Side-chain replacements in a minibinder against a GreA/GreB family elongation factor

The target was a GreA/GreB family elongation factor from Thalassotalea, or possibly one domain of it. The site spanned helices, strands and loops, and mixed nonpolar side chains with charged and hydrogen-bonding groups.

Target sequence: MKQQIINKVIEHLKQELTAISAAAKAAHSAAIDEQSIAETQYDTLAIEASYLAQGQSLRAQQLNQAINQIKSLSLATSNKVTLGSLVHLEQAEQGTQWFMILPAAPGFRCTIEQQEITVITPDSPVGKSLQGKQIDDEITLQLGTRKVSAEIIQLR

Starting minibinder, 88 residues long: SRIIEKALRLKREGRSDYKEYIAEKFVNTPVEELRKLDPELAEEKEFVEEHGIDKEEALRILEEVLSQPPVAPEAVYEIRDRLARLLF

This is the structural model for those sequences.
């Protein structure tokens, strides 16, 4: 279950990386090949294309770092919620929820074995509420402007 | 996103009304109408409504993304990532 979630998340991040890399190549080509506009505007167009390419490169670097970090995660079960934990919560009057604690892709959803999994990051409001908790712990989730009581019923 | 691209163009031209433009399209335009104009931005507004995210906070995030050097596809990925980090 956890490895399948990891594979879906990595696939998702690689799709974003591919889209950003394609956009970076297009912007770079436009900056190099521009000659159709008045020469007085040439420096402005090249600067804009370079600026866009630099922003794309930074995001691509962050995505590569996230992918590598996720690939290197230990998937071993812990008795406390930590990075790489898969947490099953029972919420009062709202049923159950599965959260996977990962360093990236917050809010990403996938379905594995007919269970909907939501990725959360450890330093988010939901992530902070879960950090270090154990099975049977009751927690308060901060969901936007609302607080919801939940219990950890599985920790994998 | 055509709406994000237009907002960025208005900002680049030095126009001060680019923030009002994005606020009108994101906050004041119903999801059903927004979906016809800009399906990508409509998905972000649906995410905001689904999770009970404060509209003013979501608008500030859009404005922050517009202050960076985004490419149109990257802009929507960055918006979703920042909105999701408010909860997840």
């Amino acid at each position: 279950m956890k490895q399948q979630i990891i594979n879906k998340v990595i696939e998702h991040l690689k799709q974003e990386l591919t889209a950003i890399s394609a956009a970076a190549k297009a912007a770079h080509s436009a900056a190099i090949d521009e000659q159709s506009i008045a020469e007085t505007q040439y420096d402005t167009l090249a600067i804009e294309a370079s600026y866009l390419a630099q922003g794309q490169s930074l995001r691509a670097q962050q995505l590569n770092q996230a992918i590598n970090q996720i690939k290197s995660l230990s998937l071993a079960t812990s008795n406390k919620v930590t990075l790489g934990s898969l947490v099953h919560l029972e919420q009062a009057e709202q049923g159950t929820q599965w959260f996977m604690i990962l360093p990236a892709a917050p809010g990403f959803r996938c379905t594995i074995e007919q269970q909907e999994i939501t990725v959360i990051t450890p330093d988010s409001p939901v992530g902070k509420s879960l950090q270090g908790k154990q099975i049977d712990d009751e927690i308060t989730l901060q969901l936007g402007t609302r607080k919801v009581s939940a219990e950890i019923i599985q920790l994998r | 996103s055509r709406i994000i691209e237009k907002a960025l163009r208005l900002k680049r031209e030095g126009r001060s009304d680019y923030k009002e433009y994005i606020a009108e399209k994101f906050v004041n335009t119903p999801v059903e109408e927004l979906r016809k104009l800009d399906p990508e931005l409509a998905e972000e507004k649906e995410f905001v409504e689904e999770h009970g995210i404060d509209k003013e906070e979501a608008l500030r995030i859009l404005e922050e993304v517009l202050s960076q050097p985004p490419v149109a596809p990257e802009a929507v990925y960055e918006i979703r990532d920042r909105l999701a980090r408010l909860l997840f």

All structures and outcomes described here were predictions from a model, and none was tested by experiment. Each round altered the current lead, the best design up to that point, and was judged against it. Replaced residues always belonged to the binder, and the partners they touched to the target.

The first round changed arginine 85 to glutamate in the binder's sixth helix, where the arginine lay against the target's Pro106. The prediction was essentially unchanged, and the starting design was retained. Glu85 still met Pro106, suggesting that this contact did not need a positive charge. The binder's Asp81 gained a salt bridge to Arg59 but also approached the like-charged Glu16, and its Phe88 reached Phe99.

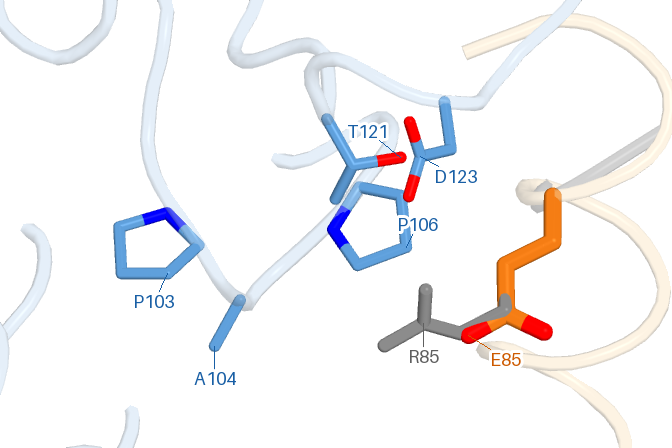
Arginine 85 (gray, the old side chain) to glutamate (orange, the new), with target residues including Pro103 and Pro106 in blue. Each close-up shows one of several predicted models, with close polar atoms joined by dashes; the description keeps to bonds found in a majority of the models.

The second round combined leucine 59 to isoleucine with proline 70 to serine. Leu59, in the fifth helix, had no stable target partner, while Pro70, in a loop, grazed Leu52. The pair brought neither a predicted gain nor a loss and was set aside. Ser70 settled against Leu52, apparently to little effect, and Ile59 remained out of contact.

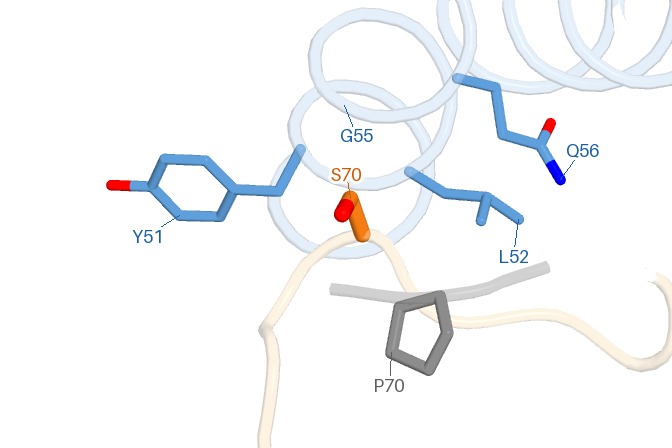
Proline 70 to serine, beside the target's Tyr51 and Leu52.

Next came glutamate 50 to glutamine and phenylalanine 88 to histidine. Glu50, in the fourth helix, formed a salt bridge with Arg109. Phe88, the binder's terminal residue, nestled among Pro106, Gly107, Thr118 and Ile120, its backbone hydrogen-bonded to Thr121 and Ser124. The predicted loss was large, and both replacements were discarded. The variant could not be placed reliably on the target, so its contacts were unknown. A polar ring may have suited this largely nonpolar patch poorly, but removing the charge at position 50 could also have contributed.

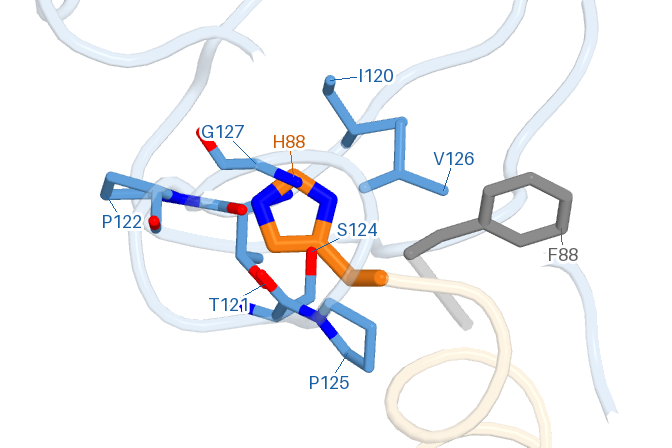
Phenylalanine 88 to histidine, overlaid on the earlier design's pose near the target's Ile120, Thr121 and Ser124.

Round four changed leucine 87 to isoleucine. Leu87, at the end of the sixth helix, touched Leu143 and made backbone hydrogen bonds to Ser124 and Val126. The variant outperformed the starting design in silico and became the current lead. Ile87 kept Leu143 and Val126 but lost the bond to Ser124, while the binder's Asp81 gained packing and a salt bridge with Arg59. Branching closer to the backbone may have seated the helix more favorably.

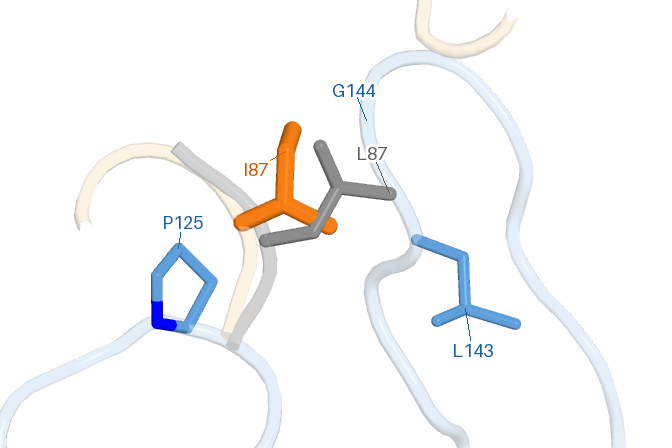
Leucine 87 to isoleucine, with the target's Pro125, Leu143 and Gly144.

At the other end of that helix, round five changed proline 73 to valine, where the proline rested on Ala23. A predicted gain followed, and the valine was carried forward. It covered Ala19 and Ile20 as well as Ala23, and the binder's Val71 came against Tyr51. Alanines leave room on a helix face, and a branched nonpolar side chain probably filled it better than proline's ring.

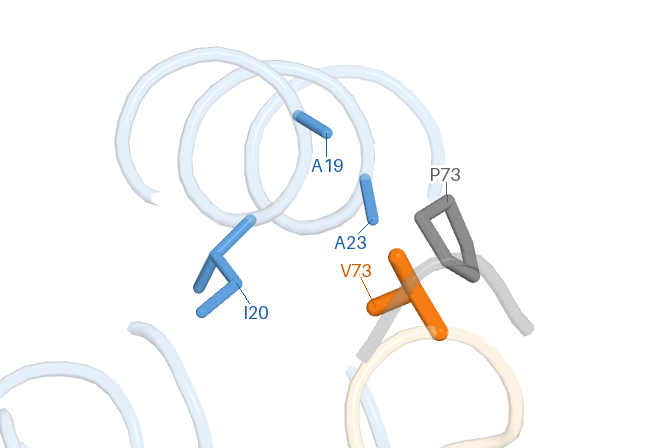
Proline 73 to valine, facing the target's Ala19, Ile20 and Ala23.

Round six paired alanine 84 to valine with phenylalanine 88 to glutamate. Ala84, in the sixth helix, touched Pro106, and Phe88 occupied the patch between Pro106 and Ile120. This design underperformed severely in silico and was dropped. No dependable arrangement of the complex emerged. The cost of burying a charge at position 88 was a plausible cause, although crowding by Val84 could not be excluded.

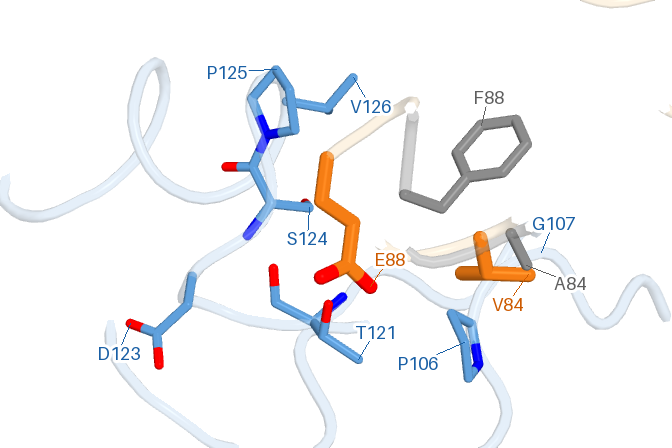
Phenylalanine 88 to glutamate and alanine 84 to valine, superimposed on the earlier pose near the target's Pro106, Thr121 and Ser124.

In round seven, arginine 80 to glutamine accompanied isoleucine 87 to phenylalanine. Arg80, also in the sixth helix, had no lasting contact, whereas Ile87 met Leu143 and bonded to the backbone of Val126. The result was level with the current lead in silico and was not kept. Phe87 touched Leu143 and Gly144 without the Val126 bond, Gln80 found no partner, and the binder's Val73 lost Ala19 and Ile20. The larger ring's added packing may have offset these losses.

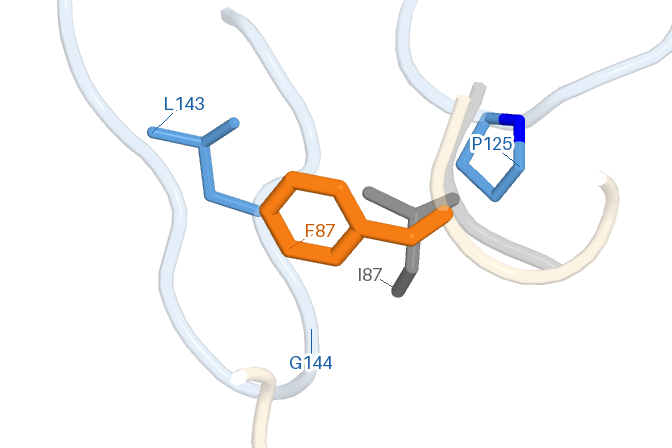
Isoleucine 87 to phenylalanine, near the target's Pro125, Leu143 and Gly144.

Round eight introduced valine 73 to phenylalanine and phenylalanine 88 to tyrosine, altering the residue on Ala19, Ile20 and Ala23 and the one on the Ile120 patch. No appreciable change was predicted, so the current lead stood. Both new residues kept their predecessors' contacts, and Tyr88 added a hydrogen bond to Arg109, though the binder's Tyr77 left Ala19. Each position seemed able to accommodate a larger side chain that preserved a nonpolar surface.

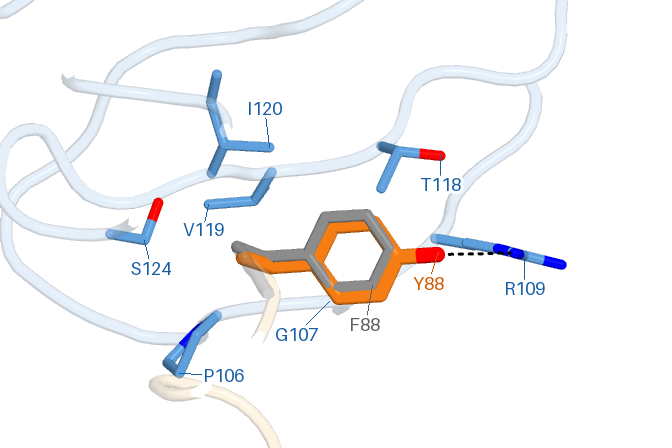
Phenylalanine 88 to tyrosine, among the target's Pro106, Arg109, Thr118 and Ile120.

The ninth round made the replacements glycine 52 to leucine and phenylalanine 88 to aspartate. Gly52, in a loop, only brushed Thr145, while Phe88 had its usual seat on Pro106, Gly107, Thr118 and Ile120. A large predicted loss ruled the pair out, and the binder's placement was too uncertain to read contacts from. The result again suggested that an acid was unwelcome at position 88, though the effect of Leu52 was not separated.

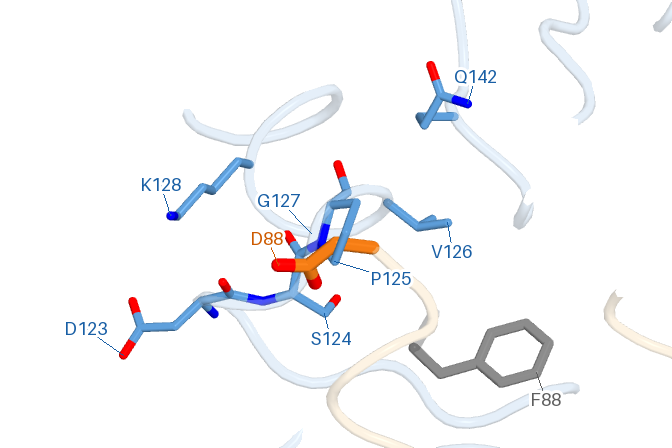
Phenylalanine 88 to aspartate, laid over the earlier pose beside the target's Ser124, Pro125 and Val126.

Round ten changed arginine 80 to leucine, at a position without a persistent target partner. The variant matched the current lead in silico and was not adopted. Leucine made no stable contact either, so, as with glutamine, this side chain appeared to matter little to the interface.

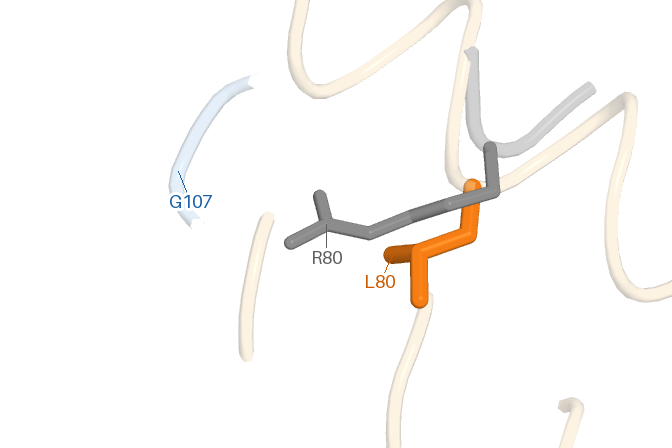
Arginine 80 to leucine, with the target's Gly107.

Round eleven tried glycine 52 to asparagine, at the fringe of Thr145, with phenylalanine 88 to leucine on the Ile120 patch. The predicted outcome was neutral, leaving the current lead in place. Asn52 lay against Thr145 and hydrogen-bonded to it. Leu88 packed only against Ile120 but preserved the backbone bonds to Thr121 and Ser124. An aromatic ring thus seemed dispensable if the residue stayed hydrophobic, although Asn52 may have compensated for the lost packing.

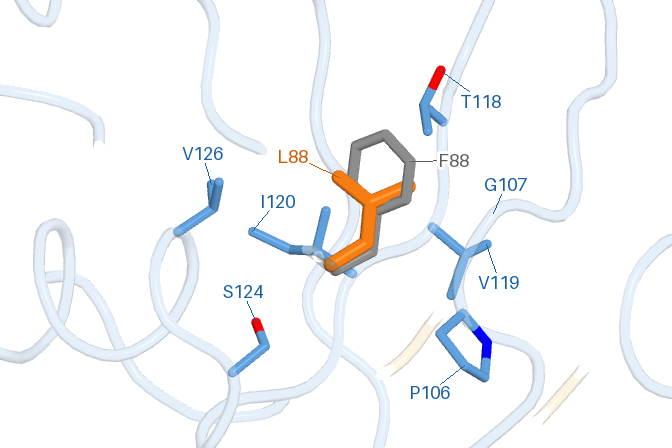
Phenylalanine 88 to leucine, with the target's Pro106, Thr118, Ile120 and Ser124.

Round twelve joined glycine 52 to glutamate with tyrosine 77 to arginine. The glycine skimmed Thr145, and Tyr77, in the sixth helix, lay across Glu16 and Ala19. The design underperformed in silico and was rejected. Glu52 hydrogen-bonded to Thr145, and Arg77 touched Glu16 without forming a salt bridge, but both Arg77 and the binder's Val73 were now off Ala19. Poorer cover of this target helix was a likely cause, though neither replacement was tested alone.

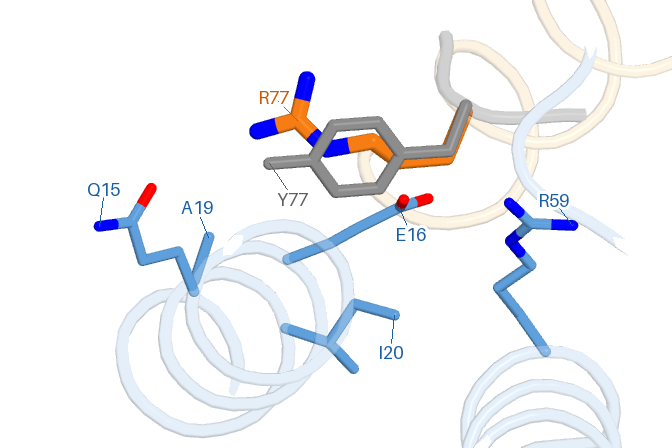
Tyrosine 77 to arginine, opposite the target's Glu16, Ala19, Ile20 and Arg59.

In round thirteen the replacement was glutamate 78 to glutamine, at a sixth-helix residue that formed a salt bridge with Arg59. Predicted performance held steady, and the glutamate stayed. Gln78 still leaned on Arg59, while the binder's Val71 lost Tyr51. The bridge may have been expendable because the binder's Asp81 also paired with that arginine.

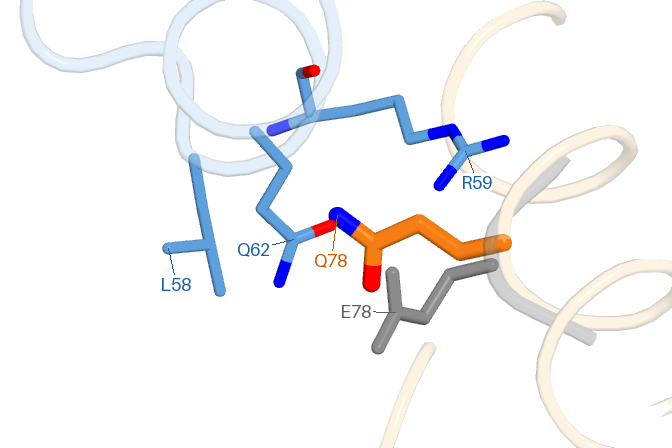
Glutamate 78 to glutamine, beside the target's Leu58, Arg59 and Gln62.

Round fourteen combined lysine 11 to arginine with valine 71 to threonine. Lys11, in the first helix, had no regular contact, and Val71, in a loop, sat against Glu48, Tyr51 and Leu52. Together they produced a predicted gain, and both entered the current lead. Thr71 lay on Ala23 instead, while Arg11 still lacked a partner. These contacts did not readily explain the gain, and neither replacement could be credited alone.

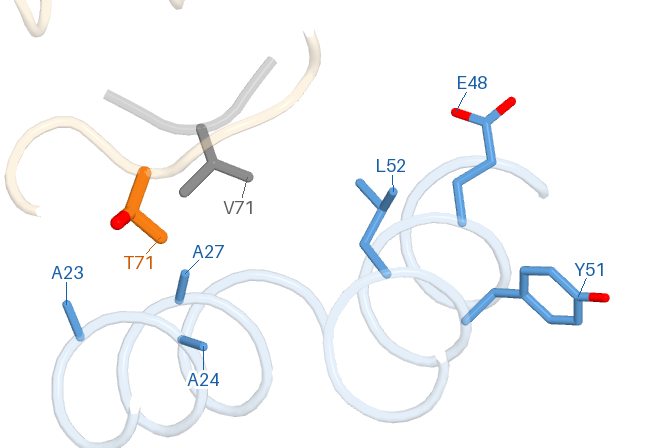
Valine 71 to threonine, with the target's Ala23, Glu48, Tyr51 and Leu52.

Round fifteen changed arginine 85 to histidine. By then Arg85 both touched Pro106 and donated a hydrogen bond to the backbone of Pro103. The two designs were comparable in silico, so arginine was retained. His85 hydrogen-bonded to Thr121 and met Asp123 and Ser124, while the binder's Asp81 lost its packing against Arg59 and drew near the acidic Glu16. One set of contacts had apparently been exchanged for another of similar worth.

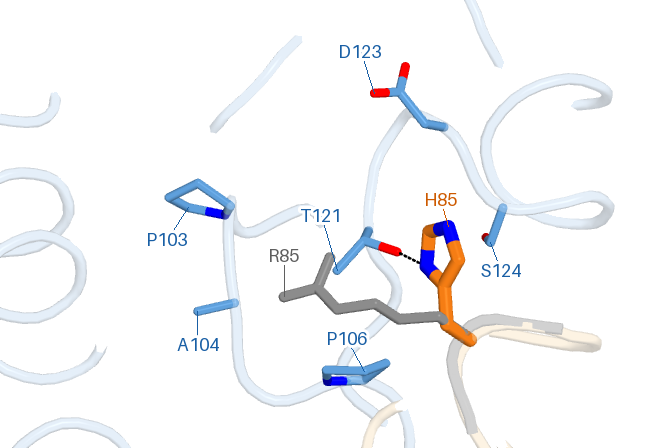
Arginine 85 to histidine, among the target's Pro103, Pro106, Thr121, Asp123 and Ser124.

Round sixteen repeated glutamate 78 to glutamine on the newer lead, where Glu78 still paired with Arg59. Again there was no predicted gain or loss, and the replacement was left out. Gln78 rested against Arg59 as before, supporting the inference that this charge was not essential.

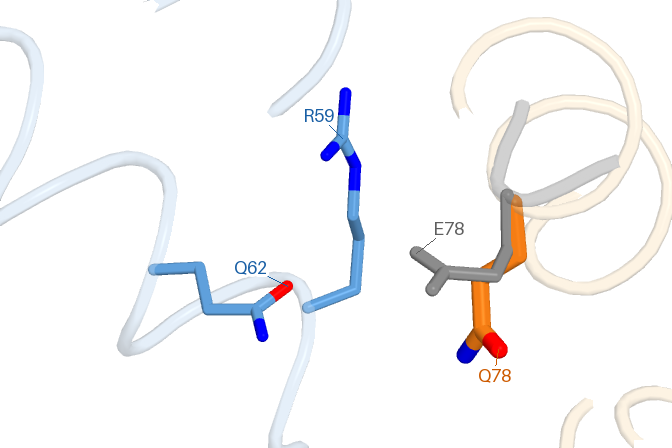
Glutamate 78 to glutamine, near the target's Arg59 and Gln62.

Round seventeen brought histidine 51 to tyrosine and proline 70 to isoleucine. His51, in the fourth helix, made only glancing contact with Leu143, Gly144 and Thr145, and Pro70 now had no consistent partner. The variant outperformed the current lead in silico and succeeded it. Tyr51 packed against Leu143, hydrogen-bonded to Arg109 and made a backbone-to-backbone bond with Thr145. Ile70 merely grazed Glu48 and Leu52, but the binder's Arg11 gained a salt bridge to Glu48, its Pro69 met the same residue, and its Arg12 reached Leu45. Tyrosine's ring and hydroxyl plausibly suited the mixed surface, though removing the proline may also have let the loop settle.

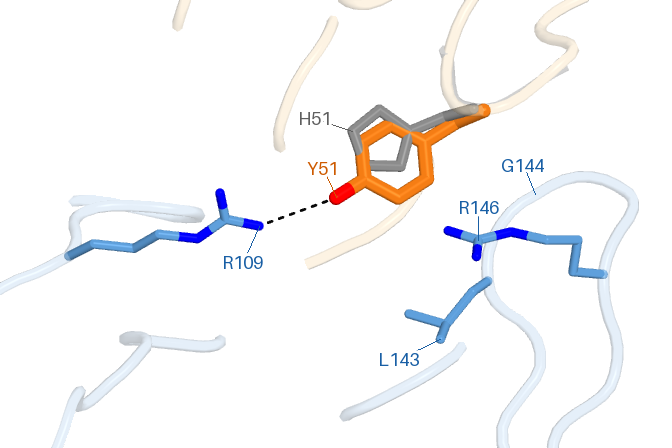
Histidine 51 to tyrosine, with the target's Arg109, Leu143, Gly144 and Arg146.

Round eighteen changed arginine 12 to methionine in the first helix, where Arg12 lay along Leu45 and Glu48 and formed a salt bridge with the latter. The prediction scarcely moved, and arginine was kept. Met12 retained only the packing against Glu48, whose charge may have been adequately met by the binder's Arg11.

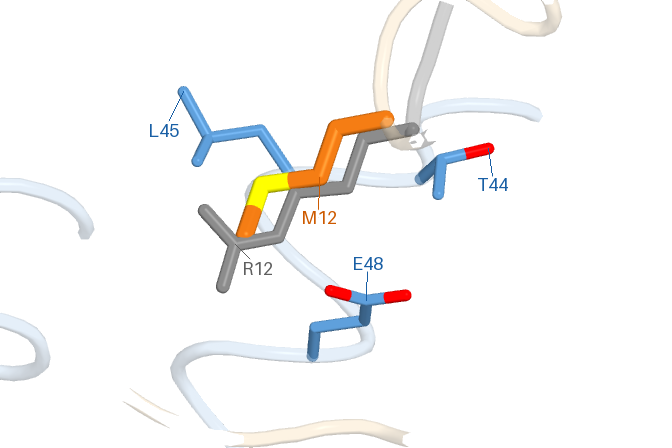
Arginine 12 to methionine, beside the target's Thr44, Leu45 and Glu48.

The best design overall was that of round seventeen, which carried Arg11, Tyr51, Ile70, Thr71, Val73 and Ile87 and showed a large predicted gain over the start, with a confidently modelled interface.

Final sequence: SRIIEKALRLRREGRSDYKEYIAEKFVNTPVEELRKLDPELAEEKEFVEEYGIDKEEALRILEEVLSQPITAVEAVYEIRDRLARLIF

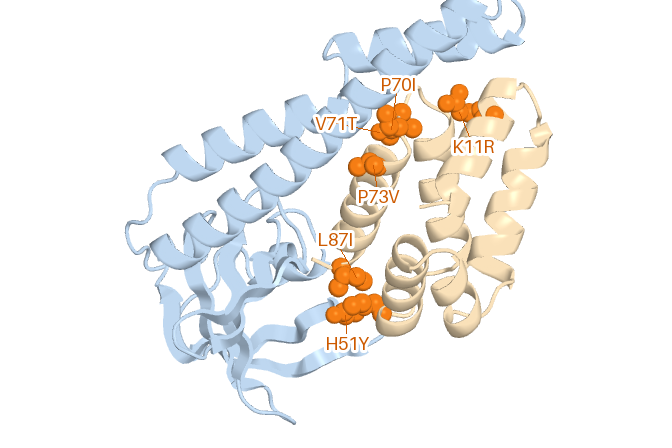
The whole final complex, with the target pale blue, the binder pale orange and side chains that differ from the start as orange spheres.

Taken together, the predictions favored a binder whose sixth helix and terminal residue carried most of the interface. They preferred valine to proline at position 73, against the target's Ala19 and Ala23, and isoleucine to leucine at 87, against Leu143, with phenylalanine tolerated at either in paired replacements. Between these, the favored design kept Tyr77 on the target helix, Asp81 paired with Arg59, and Ala84 and Arg85 on Pro106. Position 88 appeared to need a substantial hydrophobic side chain on Ile120, whether phenylalanine, tyrosine or leucine, with its backbone bonded to Thr121 and Ser124.

Beyond that helix, the predictions favored Tyr51 spanning the target's Arg109 and Leu143, introduced with Ile70, and Arg11 near Glu48, introduced with Thr71. Individual charges at binder positions 12, 78, 80 and 85 mattered little. The choices to avoid, each seen only alongside another replacement, were arginine at 77 and, above all, histidine, glutamate or aspartate at 88.